# Fitting a minibinder to Ribonuclease HII

The site on Ribonuclease HII from Alicyclobacillus poses a mixed chemical problem: nonpolar side chains lie among charged residues and exposed backbone. A partner must cover the greasy surface while compensating any polar groups it shields from water.

Target sequence: MREGKVDASLALCSRNRFDRAMAGASLYAGVDEVGRGCLAGPVVAAAVIPPTDVHRWELVDDSKRLTERKREELAKLIRETAIAVGIGVAEVGEIDQLNILRATQLAMGRAVSNLAHHVEILLVDGIYGANSPVPSLPVVRGDHRSLAIGAASIVAKVFRDTYMKQLDAVYPQYGFAANVGYGTKQHRAALEAYGPTEHHRMSFAPVREAQTMQMRLVLHG

Starting 64-residue binder: SDFEGLSDDDIEQLLTSARYMIKNSDSEKLRERAISILQNLLEDGGDMTEKNRKEAEKLLKKIQ

This is the structural model for those sequences.
């Protein structure tokens, strides 16, 4: 659509300008996470250092309206054209041992470390920073404001969705290919019927409640 | 200039970010960034609202 293409170009320019206003002459990465609210699976964060020329990144603004295949293609393009991309994972055991906030910050710090590239400032989605020696600048609703954070969001989402599809092949009863670990009605029903797997976050109340119910069935049945 | 033509919403986020940087002034990098953002907003921020201009001036005085 004519209006949609013009909007994407304006959004690209506006988001890139925002990044440059925030970072000045400093080399910067955008950082975002996916999976914080899920009942199962890891929290995944990505860090992305955008290229000097971002003209191929117009679809970052419209990424949620893309088909899954198109979003995967966009993530690939970002990885191929960014100066650097890093991915960090906090596993279920780490989420349970720390808490979701600290595990998210850990995943973000790992993403920054895995850039394997010099960076001076981090633009981080949300109200907290990454767990990193590189200074963090939190950006409220950063995936809507920052080009670099938006790119990181896409990379993290595609990575985590792929992870959850692989998990679905091992545990087909929970619907991970569709719900990607979020507590949908279907997912919660599966938890009640089959109990939690080793990939469920035992520190989250719905998961603990499902485990308790399974123990009652075993003991009484 | 990267500060010319910014929307009011983006200017408000830049002010929020500068306020955060001031609270975390132990990082010299963040302090320098905050000062630069505030100075550029006041010089190049265009038709910034009076409310936002006053906030930028207040924050700049706080850290200088």
């Amino acid at each position: 659509m004519r209006e949609g293409k013009v909007d994407a170009s304006l959004a690209l320019c506006s988001r890139n300008r925002f990044d440059r206003a925030m970072a000045g002459a400093s080399l910067y990465a955008g950082v975002d996470e996916v999976g914080r609210g899920c009942l199962a699976g890891p929290v995944v964060a990505a860090a992305v250092i955008p290229p000097t020329d971002v003209h191929r990144w117009e679809l970052v603004d419209d990424s949620k309206r893309l088909t899954e295949r198109k979003r995967e293609e966009l993530a690939k393009l970002i990885r191929e054209t960014a100066i650097a991309v890093g991915i960090g994972v906090a596993e279920v055991g780490e989420i349970d041992q720390l808490n979701i906030l600290r595990a998210t910050q850990l995943a973000m710090g790992r993403a920054v470390s895995n850039l394997a590239h010099h960076v001076e400032i981090l633009l981080v989605d949300g109200i907290y920073g990454a767990n990193s020696p590189v200074p963090s600048l939190p950006v409220v609703r950063g995936d809507h404001r920052s080009l670099a954070i938006g790119a990181a969001s896409i990379v993290a989402k595609v990575f985590r969705d792929t992870y959850m599809k692989q998990l679905d092949a091992v545990y087909p009863q929970y619907g991970f290919a569709a719900n990607v670990g979020y507590g949908t009605k279907q997912h919660r029903a599966a938890l009640e019927a089959y109990g939690p797997t080793e990939h469920h976050r035992m520190s989250f109340a719905p998961v603990r409640e499902a485990q308790t119910m399974q123990m009652r069935l075993v003991l009484h049945g | 200039s990267d500060f010319e033509g910014l929307s009011d919403d983006d200017i408000e986020q830049l002010l929020t970010s500068a306020r955060y940087m001031i609270k975390n002034s132990d990082s010299e990098k963040l302090r320098e960034r905050a000062i630069s953002i505030l100075q550029n907003l006041l010089e190049d921020g265009g038709d910034m609202t009076e409310k936002n201009r006053k906030e930028a001036e207040k924050l700049l005085k706080k850290i200088q």

All structures here are predicted, and each verdict on binding is computed from them rather than measured. Each mutant is made from and compared with the working design, the best so far. Target residues are labelled as such; all others belong to the binder.

## Asp2Leu/Gln13Tyr/Ser27Val/Leu30Ile

The predicted effect of Asp2Leu/Gln13Tyr/Ser27Val/Leu30Ile is strongly negative. In the N-terminal loop, Leu2 loses a salt bridge to target Arg20, while Tyr13 in helix 1 trades target Val139 for target Arg141. Val27 gains packing against target Pro135, and Ile30 keeps leucine's partners. Bulk at position 13 may be costly, but no substitution is isolated.

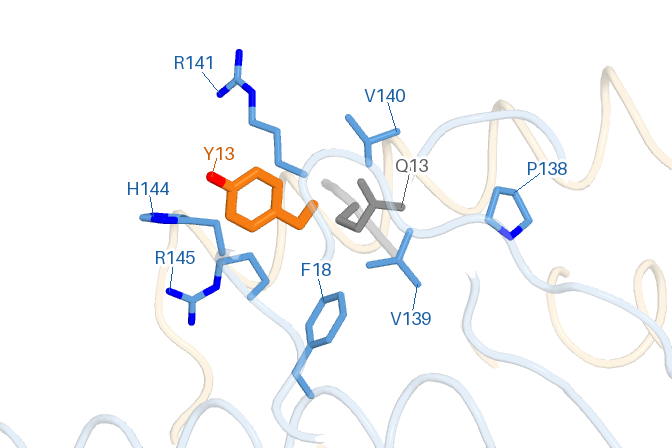
Gln13Tyr near target Phe18, Val139 and Arg141, with the old side chain gray, the new one orange and target residues blue. In every panel, a dashed line is a polar contact in that particular model; the discussion ignores those that don't recur across predictions.

## Asp10Arg/Leu14Phe/Arg33His

With Asp10Arg/Leu14Phe/Arg33His, the modelled interface deteriorates sharply, and no reliable pose emerges. In the working design, Asp10 and Leu14 lie against target Phe18, and Arg33 in helix 2 hydrogen-bonds to the backbone of target Ala21 and Met22. Histidine may be too short to reach that backbone.

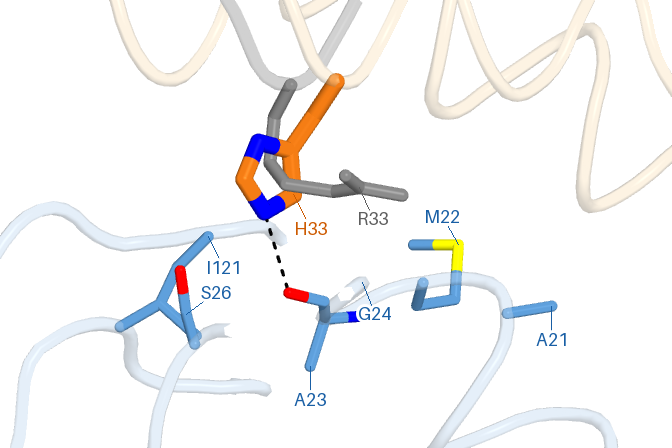
Arg33His beside target Ala21, Met22 and Ala23.

## Leu6Asp/Gln13Arg/Leu14Met/Arg33Thr

Leu6Asp/Gln13Arg/Leu14Met/Arg33Thr is predicted to bind far more weakly. Its placement is uncertain, so only the old contacts offer clues. Leu6 rests on target Arg17 and Gln13 on target Arg145, where an incoming arginine could be repelled. Threonine also lacks the reach of Arg33.

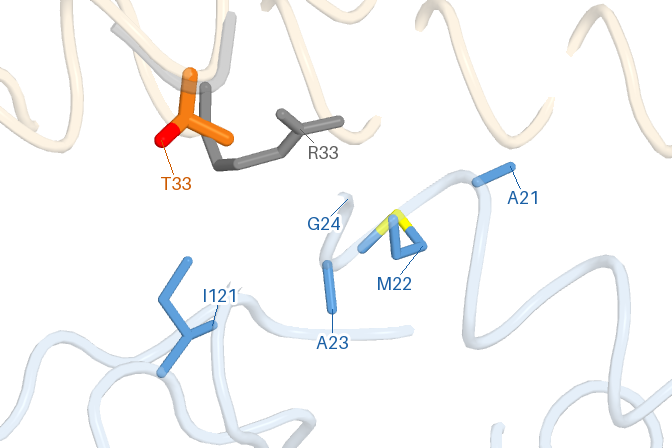
Arg33Thr, overlaid on the earlier pose, near target Ala21, Met22 and Ile121.

## Leu14Thr/Tyr20Ala/Lys29Trp

Leu14Thr/Tyr20Ala/Lys29Trp has a large negative predicted effect and cannot be placed reliably. It puts a polar group where Leu14 meets target Phe18, removes the ring covering target Pro138, and deletes the charge paired with target Glu120. Any of these could contribute.

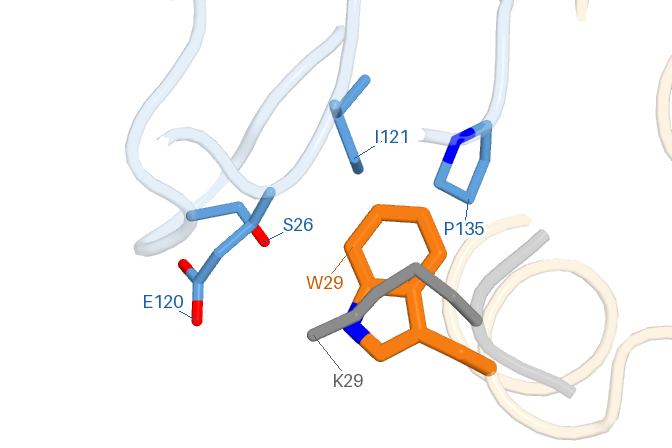
Lys29Trp, superimposed on the earlier pose, near target Glu120, Ile121 and Pro135.

## Arg33Lys

Arg33Lys alone makes the modelled interface deteriorate greatly. Lysine hydrogen-bonds to target Ser26 and the backbone of target Ala23, but gives up arginine's packing and its bonds to target Ala21 and Met22. Since the charge is unchanged, the likely difference is arginine's flat guanidinium group, which can engage neighboring carbonyls together.

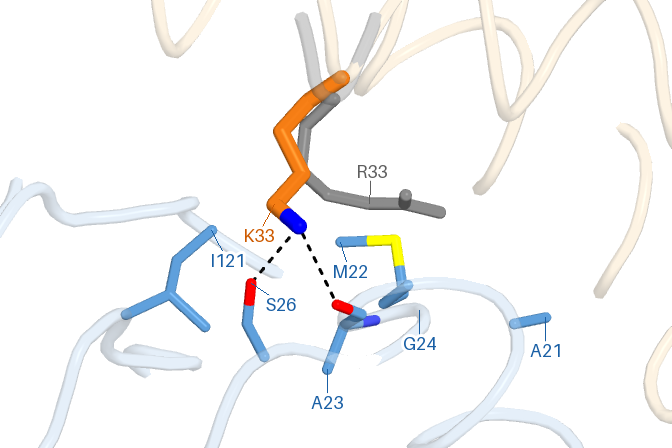
Arg33Lys with target Ala21, Met22, Ala23 and Ser26.

## Leu14Ala

The Leu14Ala mutant is predicted to bind more weakly. Leucine spans target Phe18, Ala21 and Met22, whereas alanine reaches only the methionine. Elsewhere, Leu6 leaves target Arg17 and Lys29 leaves target Ile121, so the cost may depend on how the surrounding binder settles.

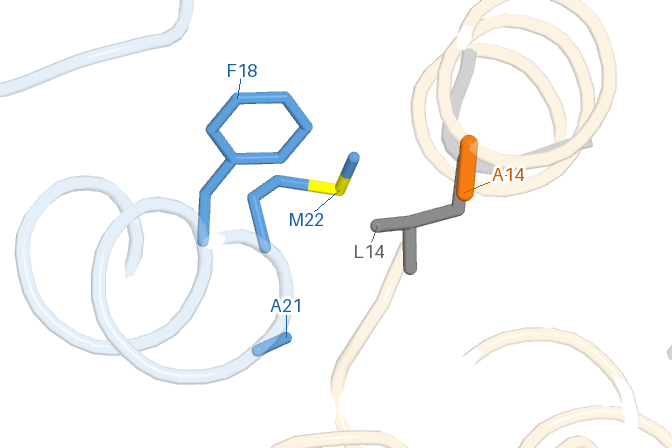
Leu14Ala facing target Phe18, Ala21 and Met22.

## Asp2Pro/Gly5Asp/Gln13Ala

With Asp2Pro/Gly5Asp/Gln13Ala, the modelled interface improves, and this becomes the working design. Pro2 forfeits the salt bridge but lies against target Arg17, Arg20 and Ala21, and Asp5 adds packing on target Arg17. Ala13 retains target Phe18 and Arg145 while releasing target Val139. Proline may stiffen the loop and alanine may favor the helix, though their shares cannot be separated.

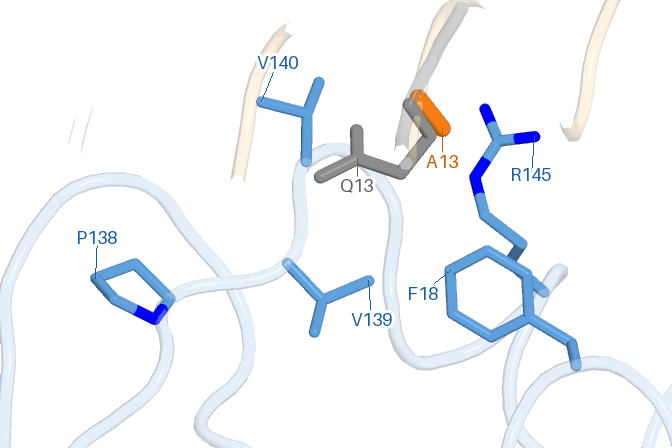
Gln13Ala near target Phe18, Val139 and Arg145.

## Phe3Leu/Ala13Ser/Ser17Tyr/Lys29Arg

The predicted effect of Phe3Leu/Ala13Ser/Ser17Tyr/Lys29Arg is strongly negative, with no dependable pose. In the working design, Ser17 in helix 1 touches target Met22 and hydrogen-bonds to the backbone of target Pro138. Tyrosine may not fit there, although the other substitutions also alter contact residues.

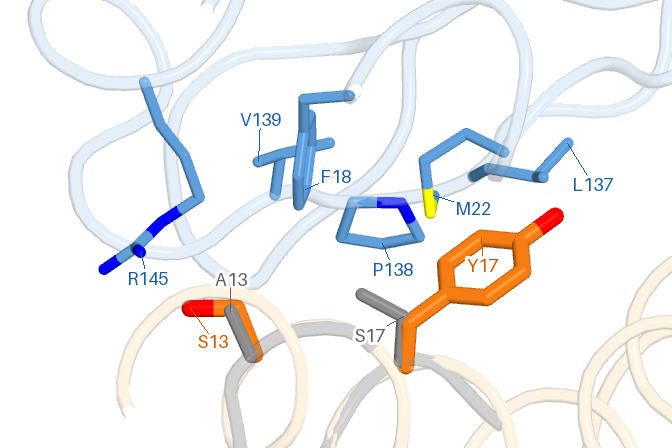
Ser17Tyr and Ala13Ser, overlaid on the earlier pose, near target Phe18, Met22 and Pro138.

## Leu6Phe/Leu14His/Met21Leu/Arg33Leu

Leu6Phe/Leu14His/Met21Leu/Arg33Leu is predicted to bind much more weakly, and its new contacts are unresolved. Leucine's side chain cannot supply the hydrogen bonds of Arg33, and a polar histidine may suit target Phe18 and Met22 poorly.

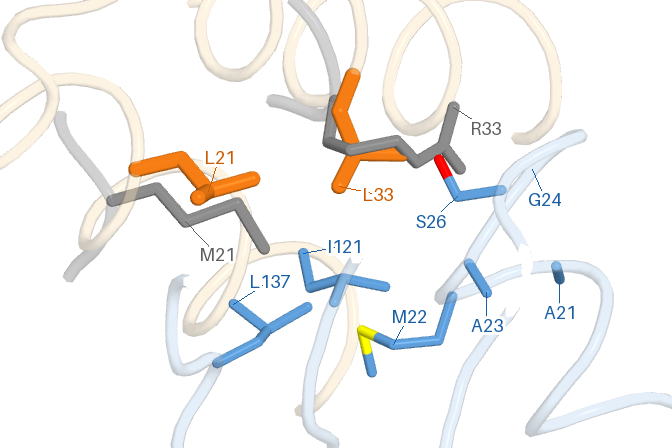
Arg33Leu and Met21Leu with target Met22, Ile121 and Leu137.

## Tyr20Trp

Tyr20Trp leaves the modelled interface essentially unchanged and is not kept. Either aromatic side chain extends from helix 1 onto target Pro138, and the larger ring finds no additional partner here.

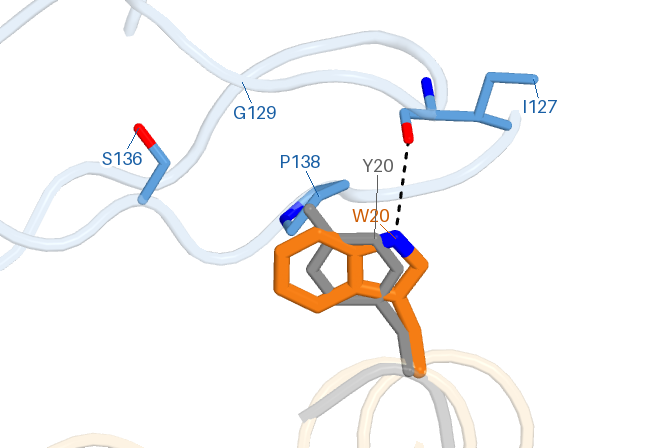
Tyr20Trp near target Ile127 and Pro138.

## Pro2Gly/Phe3Ile/Asp10Gln/Lys29Asp

For Pro2Gly/Phe3Ile/Asp10Gln/Lys29Asp, the predicted effect is negative. Gly2 sheds most of proline's packing, while Ile3 still meets target Ala21. Gln10 exchanges a salt bridge with target Arg145 for hydrogen bonding to target Ser14. Asp29 makes no lasting contact, plausibly because target Glu120 repels it.

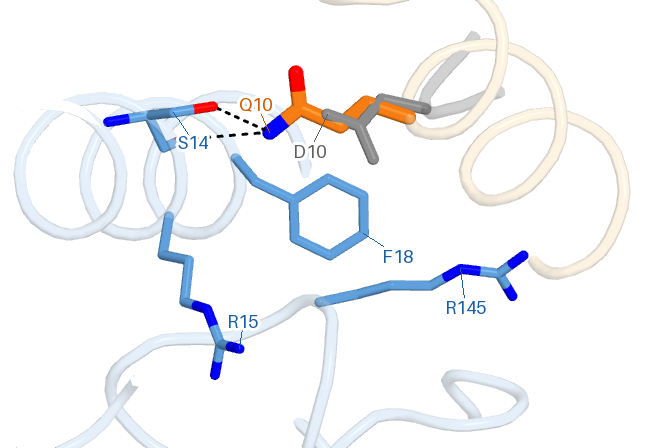
Asp10Gln with target Ser14, Phe18 and Arg145.

## Phe3Ala/Asp5Ser/Met21Leu

Under Phe3Ala/Asp5Ser/Met21Leu, the modelled interface deteriorates markedly. Ala3 loses target Ala21, Ser5 only grazes target Arg17, and the unchanged Pro2 loses its packing too. Leu21 keeps methionine's contact with target Leu137, which points to the loosened loop as the likelier cause.

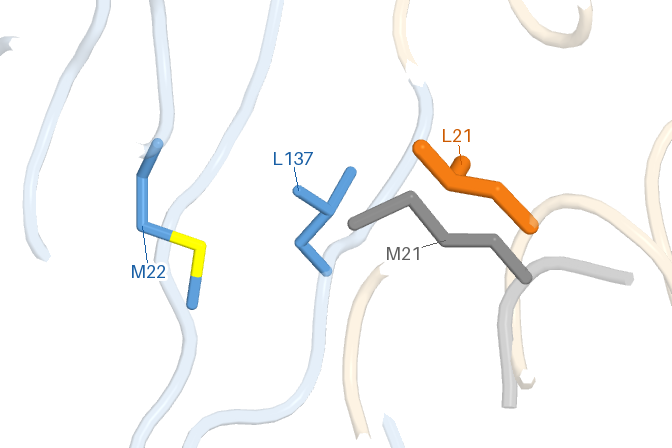
Met21Leu near target Met22 and Leu137.

## Leu14Ala

Made in the working design carrying Asp2Pro/Gly5Asp/Gln13Ala, Leu14Ala has a positive predicted effect and is carried forward. Alanine again keeps only target Met22, but now Leu6 stays on target Arg17 and Leu30 gains target Ile121. The remodelled surroundings may let a smaller residue seat better, though the contacts explain the reversal only partly.

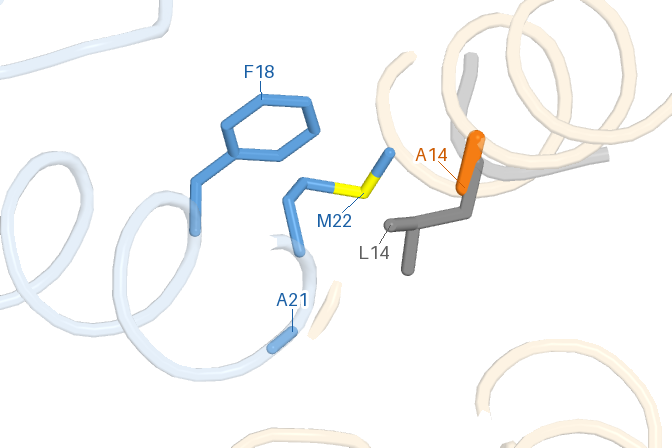
Leu14Ala beside target Phe18, Ala21 and Met22.

## Phe3Gln/Tyr20Val/Ile37Leu

Phe3Gln/Tyr20Val/Ile37Leu is predicted to bind far more weakly. Gln3 bonds through its backbone to target Arg17 but leaves target Ala21, and Pro2 again loses its packing. Val20 only brushes target Ile127, where tyrosine rests, while Leu37 in helix 2 preserves contact with target Met22. Losing either ring could be responsible.

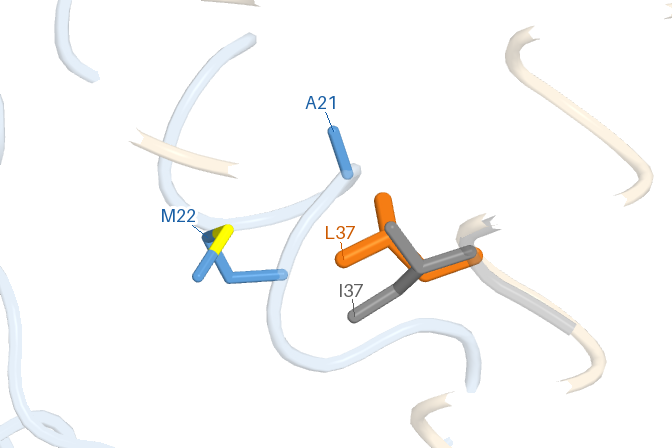
Ile37Leu near target Ala21 and Met22.

## Asp9Glu/Tyr20Trp/Met21Val/Ala34Ser

Asp9Glu/Tyr20Trp/Met21Val/Ala34Ser is predicted to bind more tightly and becomes the working design. Trp20 hydrogen-bonds to the backbone of target Ile127 and covers target Pro138. Glu9 loses a salt bridge to target Arg145, Val21 scarcely reaches target Leu137, and position 34 still makes no stable contact. Tryptophan alone is neutral in the earlier background, so its new bond may depend on neighbors such as the smaller Val21.

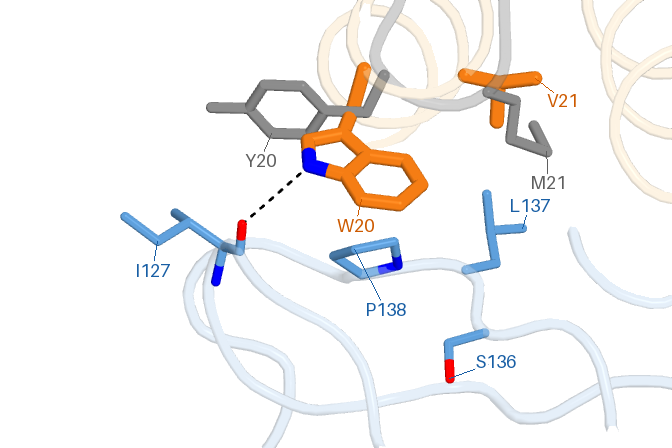
Tyr20Trp and Met21Val with target Ile127, Leu137 and Pro138.

## Ser17Ala

The predicted effect of Ser17Ala is about neutral, so serine stays. Alanine still touches target Leu137 but cannot bond to the backbone of target Pro138, suggesting that this hydrogen bond adds little net benefit.

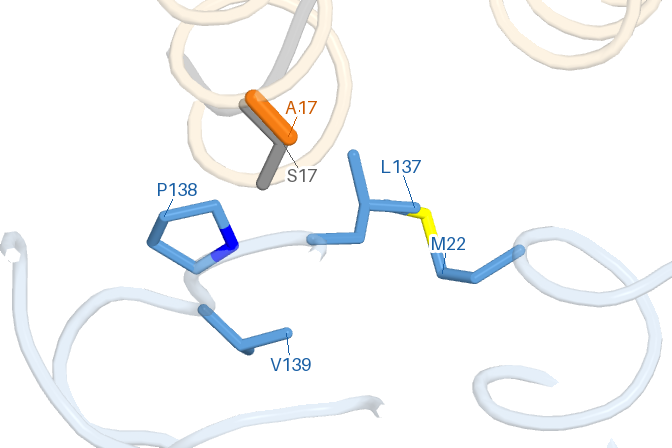
Ser17Ala near target Leu137 and Pro138.

## The resulting design and what the target favors

The overall best design carries Asp2Pro/Gly5Asp/Asp9Glu/Gln13Ala/Leu14Ala/Tyr20Trp/Met21Val/Ala34Ser. Its interface is confidently modelled and greatly improved over the start.

Final sequence: SPFEDLSDEDIEAALTSARWVIKNSDSEKLRERSISILQNLLEDGGDMTEKNRKEAEKLLKKIQ

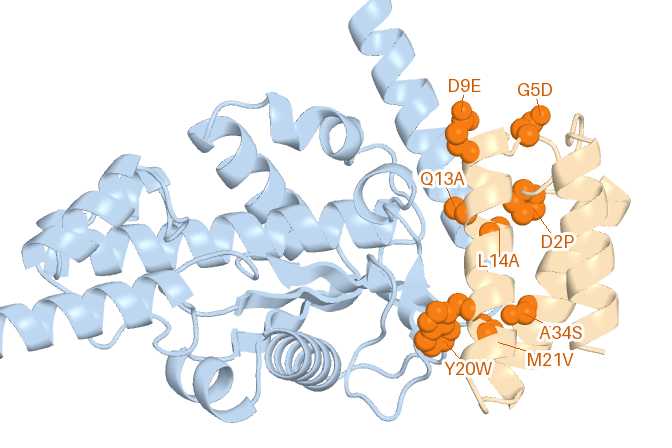
The final complex, with the target pale blue, the binder pale orange and side chains that differ from the start as orange spheres.

The predictions most clearly favor arginine at binder position 33, bonding to the backbone of target Ala21, Met22 and Ala23; even lysine is a poor substitute. They also favor an N-terminal loop with Pro2, Phe3, Asp5 and Leu6 laid along target Arg17, Arg20 and Ala21, plus Asp10 and Lys29 opposite target Arg145 and Glu120, though that evidence comes from combined substitutions.

Along helix 1, the models prefer small residues at 13 and 17 and an aromatic ring at 20, near target Ile127 and Pro138. Alanine at 14 helps only in the background containing Pro2, Asp5 and Ala13. The predictions argue against replacing Arg33 and, more tentatively, against removing the rings at 3 and 20, crowding 13 or 17, or reversing the charge at 29.